Researcher: The target is a bacterial anti-sigma factor antagonist: MEIISSQFKHCDVVKVVGRLDSSTAPALIDQLNKITDENRYKIVMDFSELTFISSAGLRVLISTLKNCKRYNRGELVLASLAPNILSVFDLAGFTVIFKIYPDVLTAVGAF

The starting antibody Fv is: VH: EVQLVESGGGLVQPGGSLRLSCAASGFTISEYIMHWVRQAPGKGLEWVGWIFPGADLTDYADSVKGRFTISADTSKNTAYLQMNSLRAEDTAVYYCARLKGGLDYWGQGTLVTVSS VL: DIQMTQSPSSLSASVGDRVTITCRASQDIPDVLAWYQQKPGKAPKLLIYSAGKLQSGVPSRFSGSGSGTDFTLTISSLQPEDFATYYCQQNHSARLTFGQGTKVEIK

Co-folded model of the target and the binder:
């Protein structure tokens, strides 16, 4: 798994390449915490090269979303989900929790 | 067997308050997103809001935001809808439902009538 | 918010007819769409989820298709118990909304 983080004027974009599972989730937690520890709470997850997500990965996203939404200070949004990845969110019922955009540009523009 | 039972509906005056309960059995509500959906007499379905008790996250339709609060007591496996500042347009049958793929289980509904 | 528009709002049909109901989303919702049946005085019943997946216990005469913005519920051979109101519902991207409903009546 590779994580690529970019800071924009109004948000951060975090790209995840490969698998997000119980063995790789801690690295994503660390990266997201670096952002939120600097009081930045507007995050776009770029999932264009995400190939797999487990329940451990979903829990990281939910925990970070909760942190970002506290005091109405931000949000974690998702972008560029492949059909197999979207299906994981759909079956868990989590598409109702996250704002989901077709691409990163649209997600960034919504901040 | 999955079952949802709403209770607490009744007649209330405009500006009043009412608390609905949704008792769940056959599953653990902290594992699912629970929804409140209402239906005014002769009208269609309207989403009210949801709670994910496992993460203590909620969201609300704009028509009820600021007036309604969704909560859960996971020890009682029960979700709640606190309705304040009720208006005539809030008159409806209120359903709770579990989200798994779609809203796969619904309660029988409880009628709320807001009338002077 | 994503708005869902159903067509038609009502239709009359006979037992044995093929019935088609459409649902249009105001923006892309890939396949995150469900269909419900509701009879008078009863709670809605889930028929189809994820646009085309049949819920357990639902007869195979019900099918769903579509993706993106245009979706269809089809009843291949209408039965007496299928006279009801049908709703589409999306739960993509942070909110849940219903279509206005389609009433299927006996001709």
């Amino acid at each position: 798994m590779e994580i690529i983080s970019s800071q924009f004027k109004h948000c951060d974009v975090v790209k995840v390449v490969g698998r997000l599972d119980s063995s790789t989730a801690p690295a994503l937690i660390d990266q997201l915490n670096k952002i939120t520890d600097e009081n930045r709470y507007k995050i776009v997850m770029d999932f264009s090269e995400l190939t797999f997500i487990s329940s451990a990965g979903l829990r990281v996203l939910i925990s970070t979303l909760k942190n970002c939404k506290r005091y109405n200070r931000g949000e974690l949004v998702l972008a560029s989900l492949a059909p197999n990845i979207l299906s994981v969110f759909d079956l868990a019922g989590f598409t109702v929790i996250f704002k989901i955009y077709p691409d990163v540009l649209t997600a960034v523009g919504a901040f | 067997e999955v079952q949802l039972v709403e209770s607490g509906g009744g007649l209330v005056q405009p500006g009043g308050s009412l608390r609905l309960s949704c008792a769940a059995s056959g599953f653990t509500i902290s594992e699912y997103i629970m929804h409140w959906v209402r239906q005014a007499p002769g009208k269609g379905l309207e989403w009210v809001g949801w709670i994910f008790p496992g993460a203590d996250l909620t969201d609300y339709a704009d028509s009820v935001k600021g007036r309604f609060t969704i909560s859960a007591d996971t020890s009682k496996n029960t979700a709640y809808l606190q309705m304040n500042s009720l208006r005539a347009e809030d008159t409806a049958v209120y359903y709770c439902a579990r989200l798994k793929g779609g809203l796969d289980y619904w309660g029988q509904g409880t009628l709320v009538t807001v009338s002077s | 918010d994503i708005q869902m528009t159903q067509s038609p709002s009502s239709l009359s049909a006979s037992v044995g007819d093929r019935v088609t109901i459409t649902c249009r989303a105001s923006q892309d919702i890939p396949d995150v769409l469900a269909w419900y049946q509701q009879k008078p005085g009863k709670a809605p019943k889930l028929l189809i989820y994820s646009a085309g997946k049949l819920q357990s216990g639902v007869p195979s005469r019900f099918s769903g298709s579509g993706s993106g913005t245009d979706f269809t519920l089809t009843i291949s051979s209408l039965q007496p118990e299928d006279f009801a109101t049908y709703y589409c519902q999306q739960n993509h991207s942070a909110r849940l909304t219903f279509g206005q409903g389609t009433k299927v009546e006996i001709k």

Modeller: Every structure and change in binding described here is predicted, not measured.

Researcher: The first candidate is L:Pro30Arg, with each chain numbered sequentially, H: and L: marking the binder's heavy and light chains, and target residues unprefixed. This CDR-L1 proline rests on Leu86. Tell me plainly whether the substitution helps or harms predicted binding.

Modeller: It helps, and is carried forward. Arginine keeps the Leu86 contact and forms a salt bridge with Asp90. Complementary charge may explain the gain, though the pose also shifts, bringing H:Gly101 and L:Tyr49 against Leu91.

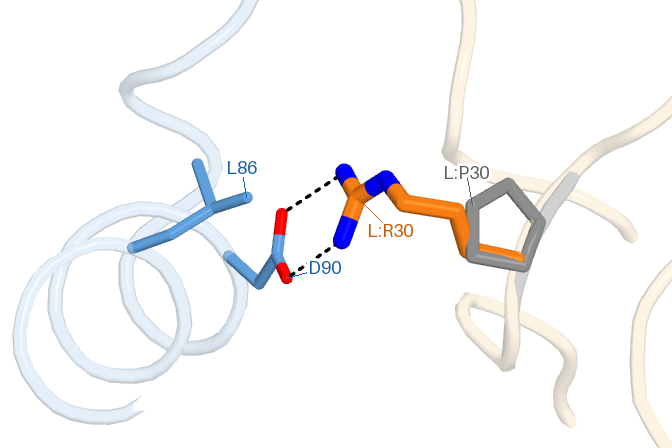
L:Pro30Arg beside Leu86 and Asp90, with the old binder laid onto the new pose, the old side chain gray, the new one orange and target residues blue. Each close-up shows one of several predicted models, with close polar atoms joined by dashes; a bond that most other predictions lack is treated as absent in the text.

Researcher: H:Trp50 in CDR-H2 lies against Val96 and Ile97, H:Lys100 in CDR-H3 grazes Leu91, and framework L:Tyr49 contacts Leu91. Would ordering H:Trp50Ile, H:Lys100Met and L:Tyr49Met together be expected to give me a better binder?

Modeller: No, a far worse one, with no reliable pose. Removing tryptophan's broad ring from a hydrophobic patch is a plausible cause, but the three effects cannot be separated.

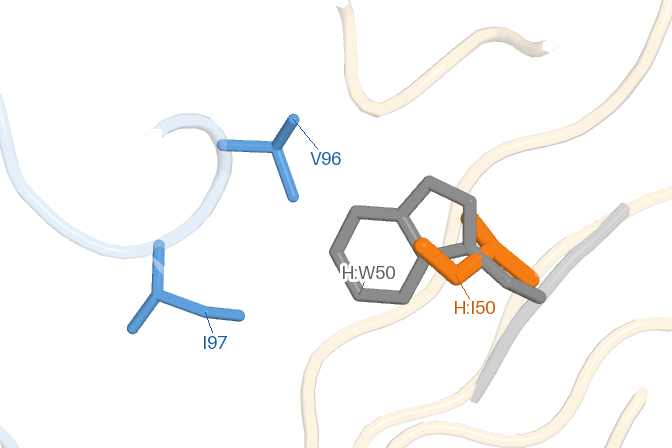
H:Trp50Ile with Val96 and Ile97, the variant laid onto the earlier pose.

Researcher: In CDR-H2, H:Phe52 contacts Ile62, Phe94 and Ile97, while H:Gly54 brushes Ile62 and Lys66. Say whether H:Phe52Tyr and H:Gly54Lys, plus L:Arg30Leu at the salt bridge, hurt or help modelled binding.

Modeller: They hurt badly. Tyrosine loses Ile62, lysine sits near the like-charged Arg59, and leucine exchanges Leu86 and Asp90 for Ile100. Repulsion and lost contacts could both contribute.

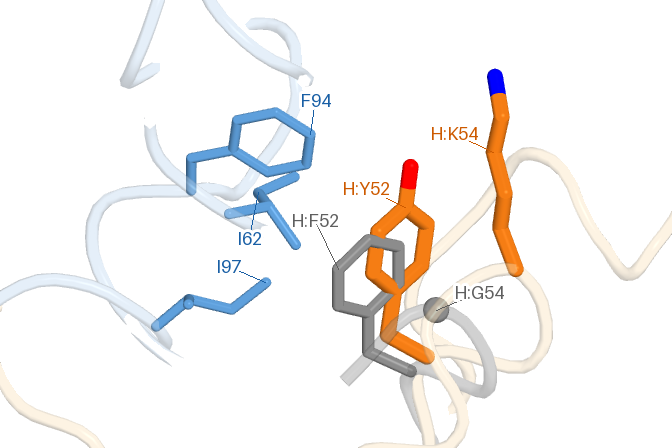
H:Phe52Tyr and H:Gly54Lys with Ile62, Phe94 and Ile97.

Researcher: H:Ile33 in CDR-H1 covers Gly93, Phe94 and Ile97. H:Ala55 in CDR-H2 skims Ile62 and Lys66, and H:Leu99 in CDR-H3 skims Ala92 and Gly93. With H:Ile33Asp, H:Ala55Leu and H:Leu99Asp, is the candidate worse than the best design so far?

Modeller: Yes, it is predicted to bind far worse, and its placement is uncertain. Burying two carboxylates against a largely nonpolar surface is probably costly, although no substitution is isolated.

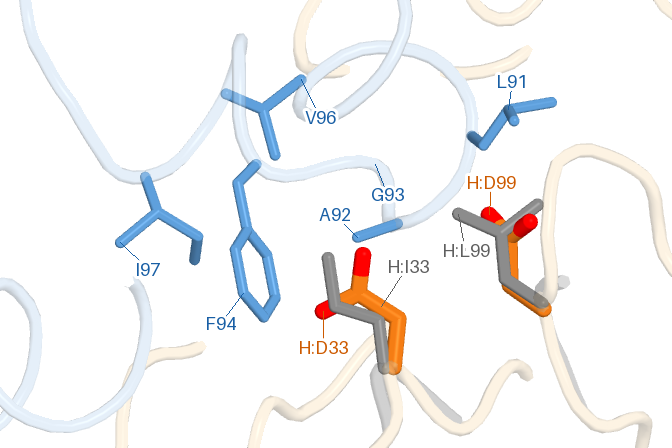
H:Ile33Asp and H:Leu99Asp laid onto the earlier pose, near Ala92, Gly93, Phe94 and Ile97.

Researcher: H:Asp56 in CDR-H2 forms a salt bridge with Lys66. Does H:Asp56Asn help or harm predicted binding?

Modeller: Neither, really, so aspartate stays. Asparagine makes no lasting contact, suggesting that the bridge adds little, perhaps because water competes for both charges.

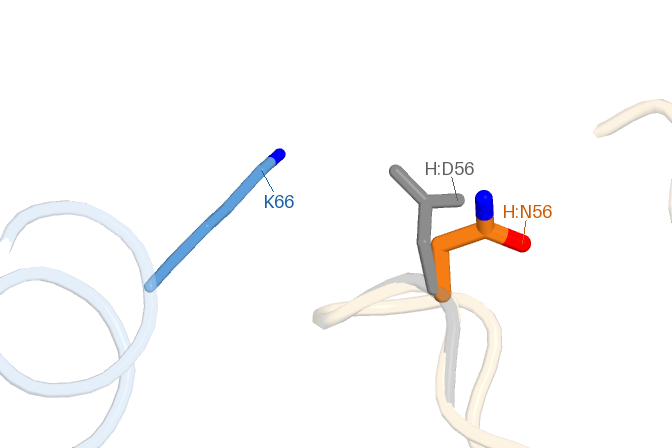
H:Asp56Asn with Lys66.

Researcher: Would L:Arg30Leu alone, replacing the arginine that meets Leu86 and Asp90, give me a better predicted binder?

Modeller: No, a much worse one. Leucine still touches Leu86 but cannot pair with Asp90, and L:Val32 loses Asp90 too. Hydrophobic contact alone seems a poor replacement for arginine's long, polar reach.

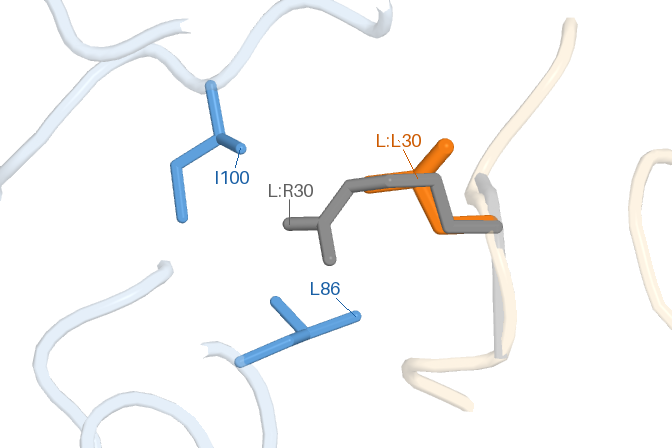
L:Arg30Leu with Leu86 and Ile100, the old binder laid onto the new pose.

Researcher: H:Ile33 and the other residues are restored, and L:His92 in CDR-L3 only just reaches Thr95. Say whether L:His92Phe hurts or helps computed binding.

Modeller: It helps, and is kept. Phenylalanine settles against Ile100, probably burying more nonpolar surface. Elsewhere, H:Ile33 gains Val96 while L:Arg30 loses its salt bridge, so that bridge may not be all the arginine offers.

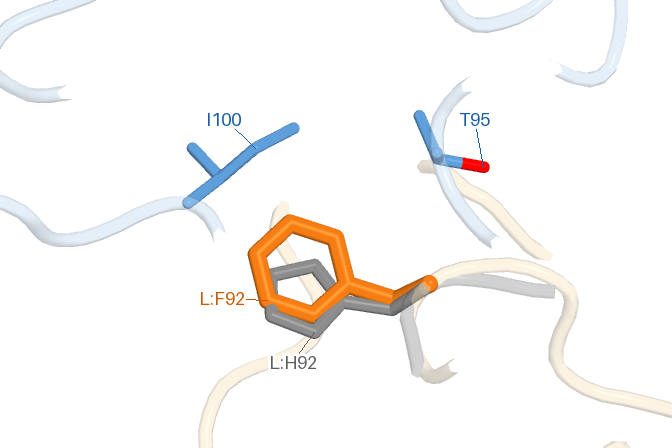
L:His92Phe with Thr95 and Ile100, the old binder laid onto the new pose.

Researcher: H:Ile33 now touches Gly93, Phe94, Val96 and Ile97. Is the binder worse after H:Ile33Thr?

Modeller: No, it is predicted to bind better, so threonine is carried forward. It retains Val96 and Ile97 and hydrogen-bonds to the Gly93 backbone. A small, branched side chain with a hydroxyl seems to suit this mix of backbone and nonpolar surface.

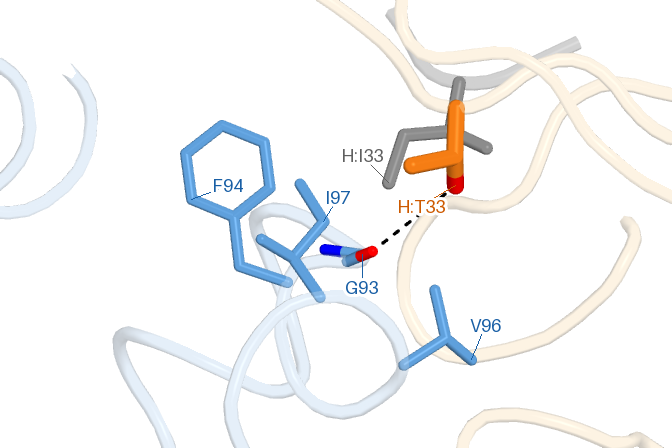
H:Ile33Thr with Gly93, Phe94, Val96 and Ile97.

Researcher: H:Lys100 now leans on Leu91. Tell me plainly whether H:Lys100Phe helps or harms predicted binding.

Modeller: Neither, really, and it is not adopted. The ring also contacts Leu91, which lysine's hydrocarbon stem may already cover adequately.

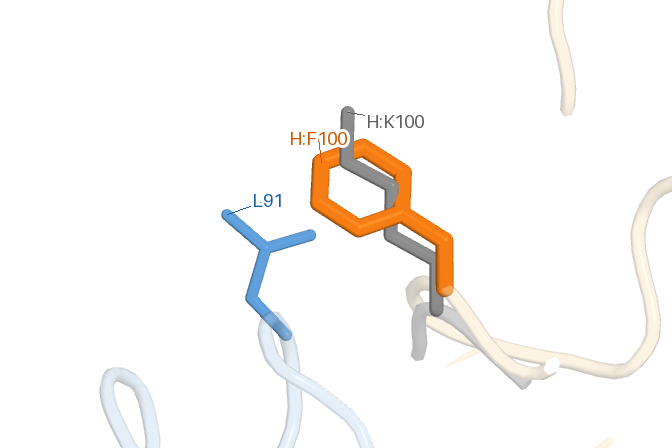
H:Lys100Phe with Leu91.

Researcher: L:Ser93 in CDR-L3 grazes Val96. Would ordering L:Ser93Thr give me a better binder than I have now?

Modeller: No, an equivalent one by prediction, so serine stays. Threonine only brushes Thr95 and Val96, and its extra methyl apparently finds little to fill.

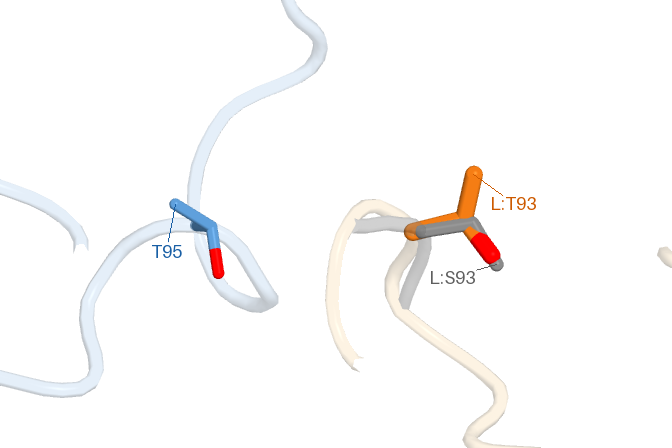
L:Ser93Thr with Thr95.

Researcher: H:Phe52 sits against Ile62, Phe94 and Ile97. Does H:Phe52Leu hurt or help modelled binding?

Modeller: Neither, and phenylalanine stays. Leucine keeps Ile62 and Phe94 but loses Ile97, while the light chain gains contacts. An aromatic ring does not appear essential here.

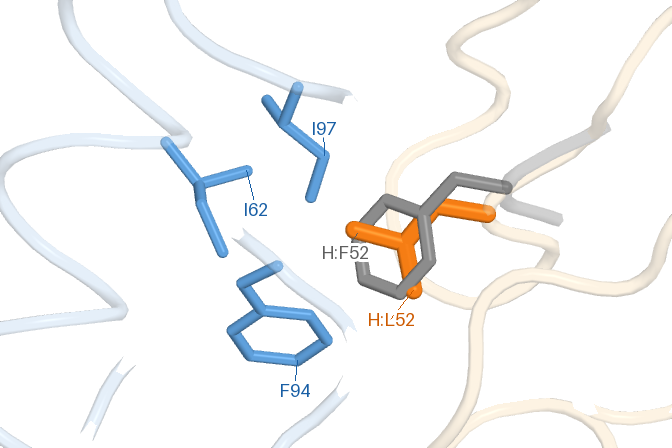
H:Phe52Leu with Ile62, Phe94 and Ile97.

Researcher: H:Gly54 has no stable contact, H:Lys100 rests on Leu91, and L:Asp31 in CDR-L1 lies near the like-charged Asp90. Do H:Gly54Leu, H:Lys100Phe and L:Asp31Thr together leave the candidate worse than the best design so far?

Modeller: No, it is predicted to bind better, and all three are kept. Leucine grazes Lys66, phenylalanine contacts Leu91, and threonine lightly touches Leu86 and Asp90. H:Thr33 loses its Gly93 hydrogen bond. Relief of charge repulsion is a plausible reason for the gain, and H:Lys100Phe alone makes no clear difference, but no single substitution can take the credit.

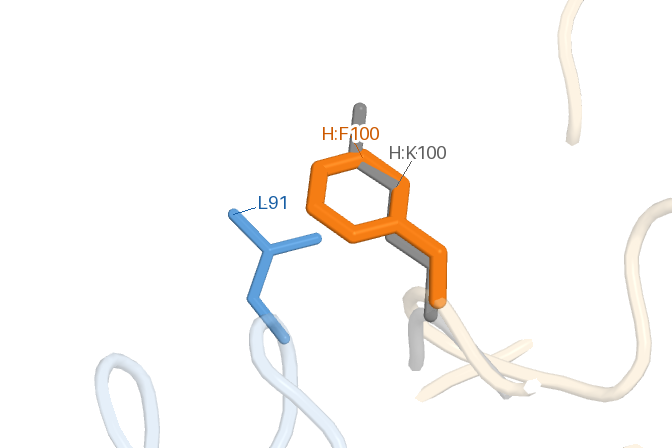
H:Lys100Phe with Leu91.

Researcher: H:Asp56 now only skims Lys66. Does H:Asp56Ile help or harm computed binding?

Modeller: Neither, really, so it is set aside. Isoleucine lies against Lys66, but with asparagine also tolerated, this position seems to have little preference.

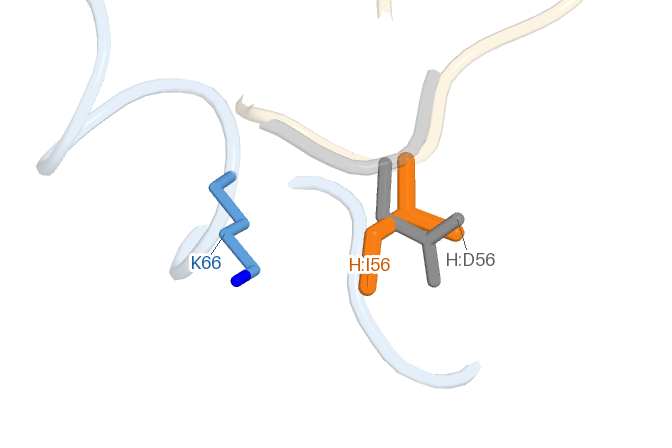
H:Asp56Ile with Lys66.

Researcher: H:Phe100 contacts Leu91. Would ordering H:Phe100Leu give me a better binder?

Modeller: No, an equivalent one is expected, and phenylalanine stays. Leucine touches Ala92 instead, and L:Lys53 gains a hydrogen bond to Ser87. Several side chains with hydrocarbon bulk apparently serve here.

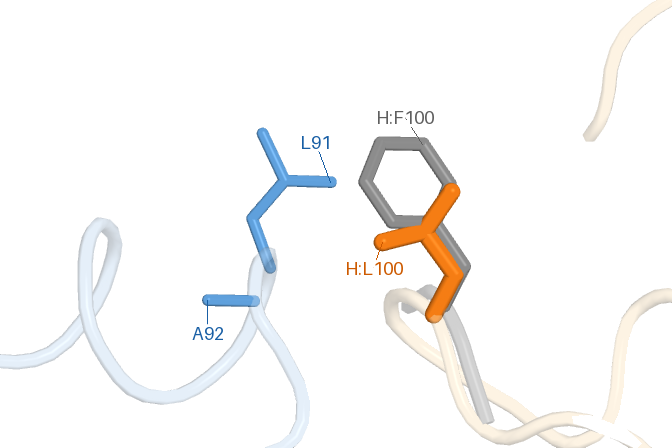
H:Phe100Leu with Leu91 and Ala92.

Researcher: H:Leu54 makes glancing contact with Lys66. Say whether H:Leu54Asp hurts or helps predicted binding.

Modeller: Neither, so leucine stays. Aspartate also just grazes Lys66 and forms no salt bridge, which suggests a peripheral position.

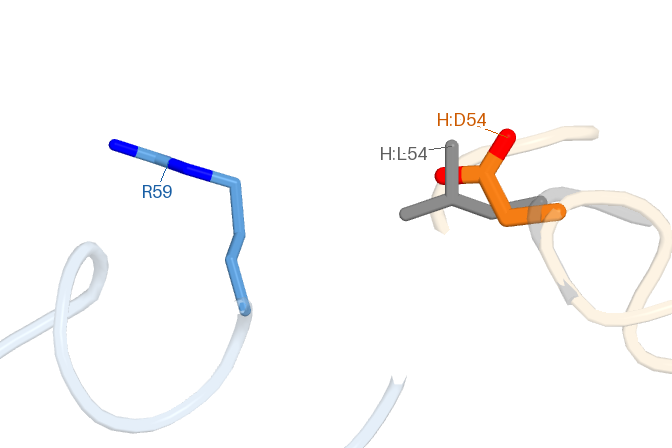
H:Leu54Asp with Arg59.

Researcher: H:Phe52 meets Ile62, Phe94 and Ile97, H:Phe100 meets Leu91, and L:Phe92 meets Ile100. Is the binder worse after H:Phe52Lys, H:Phe100Lys and L:Phe92Leu?

Modeller: Yes, its predicted binding is far worse. H:Lys52 loses Ile62, the other two keep their partners, and H:Gly101 loses its backbone hydrogen bond to Leu91. Since lysine is tolerated at H:100 earlier, the likelier causes are a charge against Phe94 and Ile97, the smaller side chain at L:92, or both.

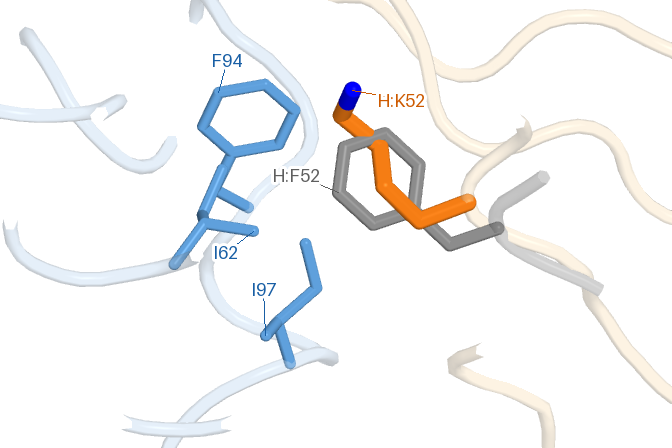
H:Phe52Lys with Ile62, Phe94 and Ile97.

Researcher: Which design is best overall?

Modeller: The one carrying H:Ile33Thr, H:Gly54Leu, H:Lys100Phe, L:Pro30Arg, L:Asp31Thr and L:His92Phe. It has a confidently modelled interface and is predicted to bind far better than the starting design.

Its sequence is: VH: EVQLVESGGGLVQPGGSLRLSCAASGFTISEYTMHWVRQAPGKGLEWVGWIFPLADLTDYADSVKGRFTISADTSKNTAYLQMNSLRAEDTAVYYCARLFGGLDYWGQGTLVTVSS VL: DIQMTQSPSSLSASVGDRVTITCRASQDIRTVLAWYQQKPGKAPKLLIYSAGKLQSGVPSRFSGSGSGTDFTLTISSLQPEDFATYYCQQNFSARLTFGQGTKVEIK

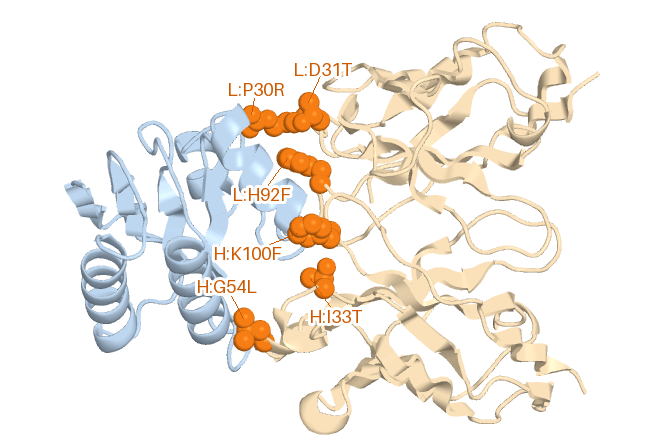
The whole final complex, with the target pale blue, the binder pale orange and side chains that differ from the start as orange spheres.

Researcher: What does this target want from a binder?

Modeller: The predictions favor nonpolar cover for its hydrophobic surface: H:Trp50 on Val96 and Ile97, phenylalanine or leucine at H:52 on Ile62 and Phe94, H:Leu99 on Gly93 and Val96, and L:Phe92 on Ile100. Beside Val96, they prefer threonine to isoleucine at H:33.

Near Leu86 and Asp90 they favor arginine at L:30, which in the final model contacts Leu86 and hydrogen-bonds to the Leu81 backbone, and possibly a neutral residue at L:31. Hydrogen bonds also join L:Ser50 to Asp90, L:Asn91 to Thr95 and H:Gly101 to Leu91, though no candidate varies those binder residues. H:54, H:56, H:100 and L:93 tolerate some variety.

The predictions argue clearly against leucine at L:30. More tentatively, because the evidence comes from combined substitutions, they argue against shrinking H:Trp50, placing a positive charge near Arg59, or putting charged side chains at H:33, H:52 or H:99.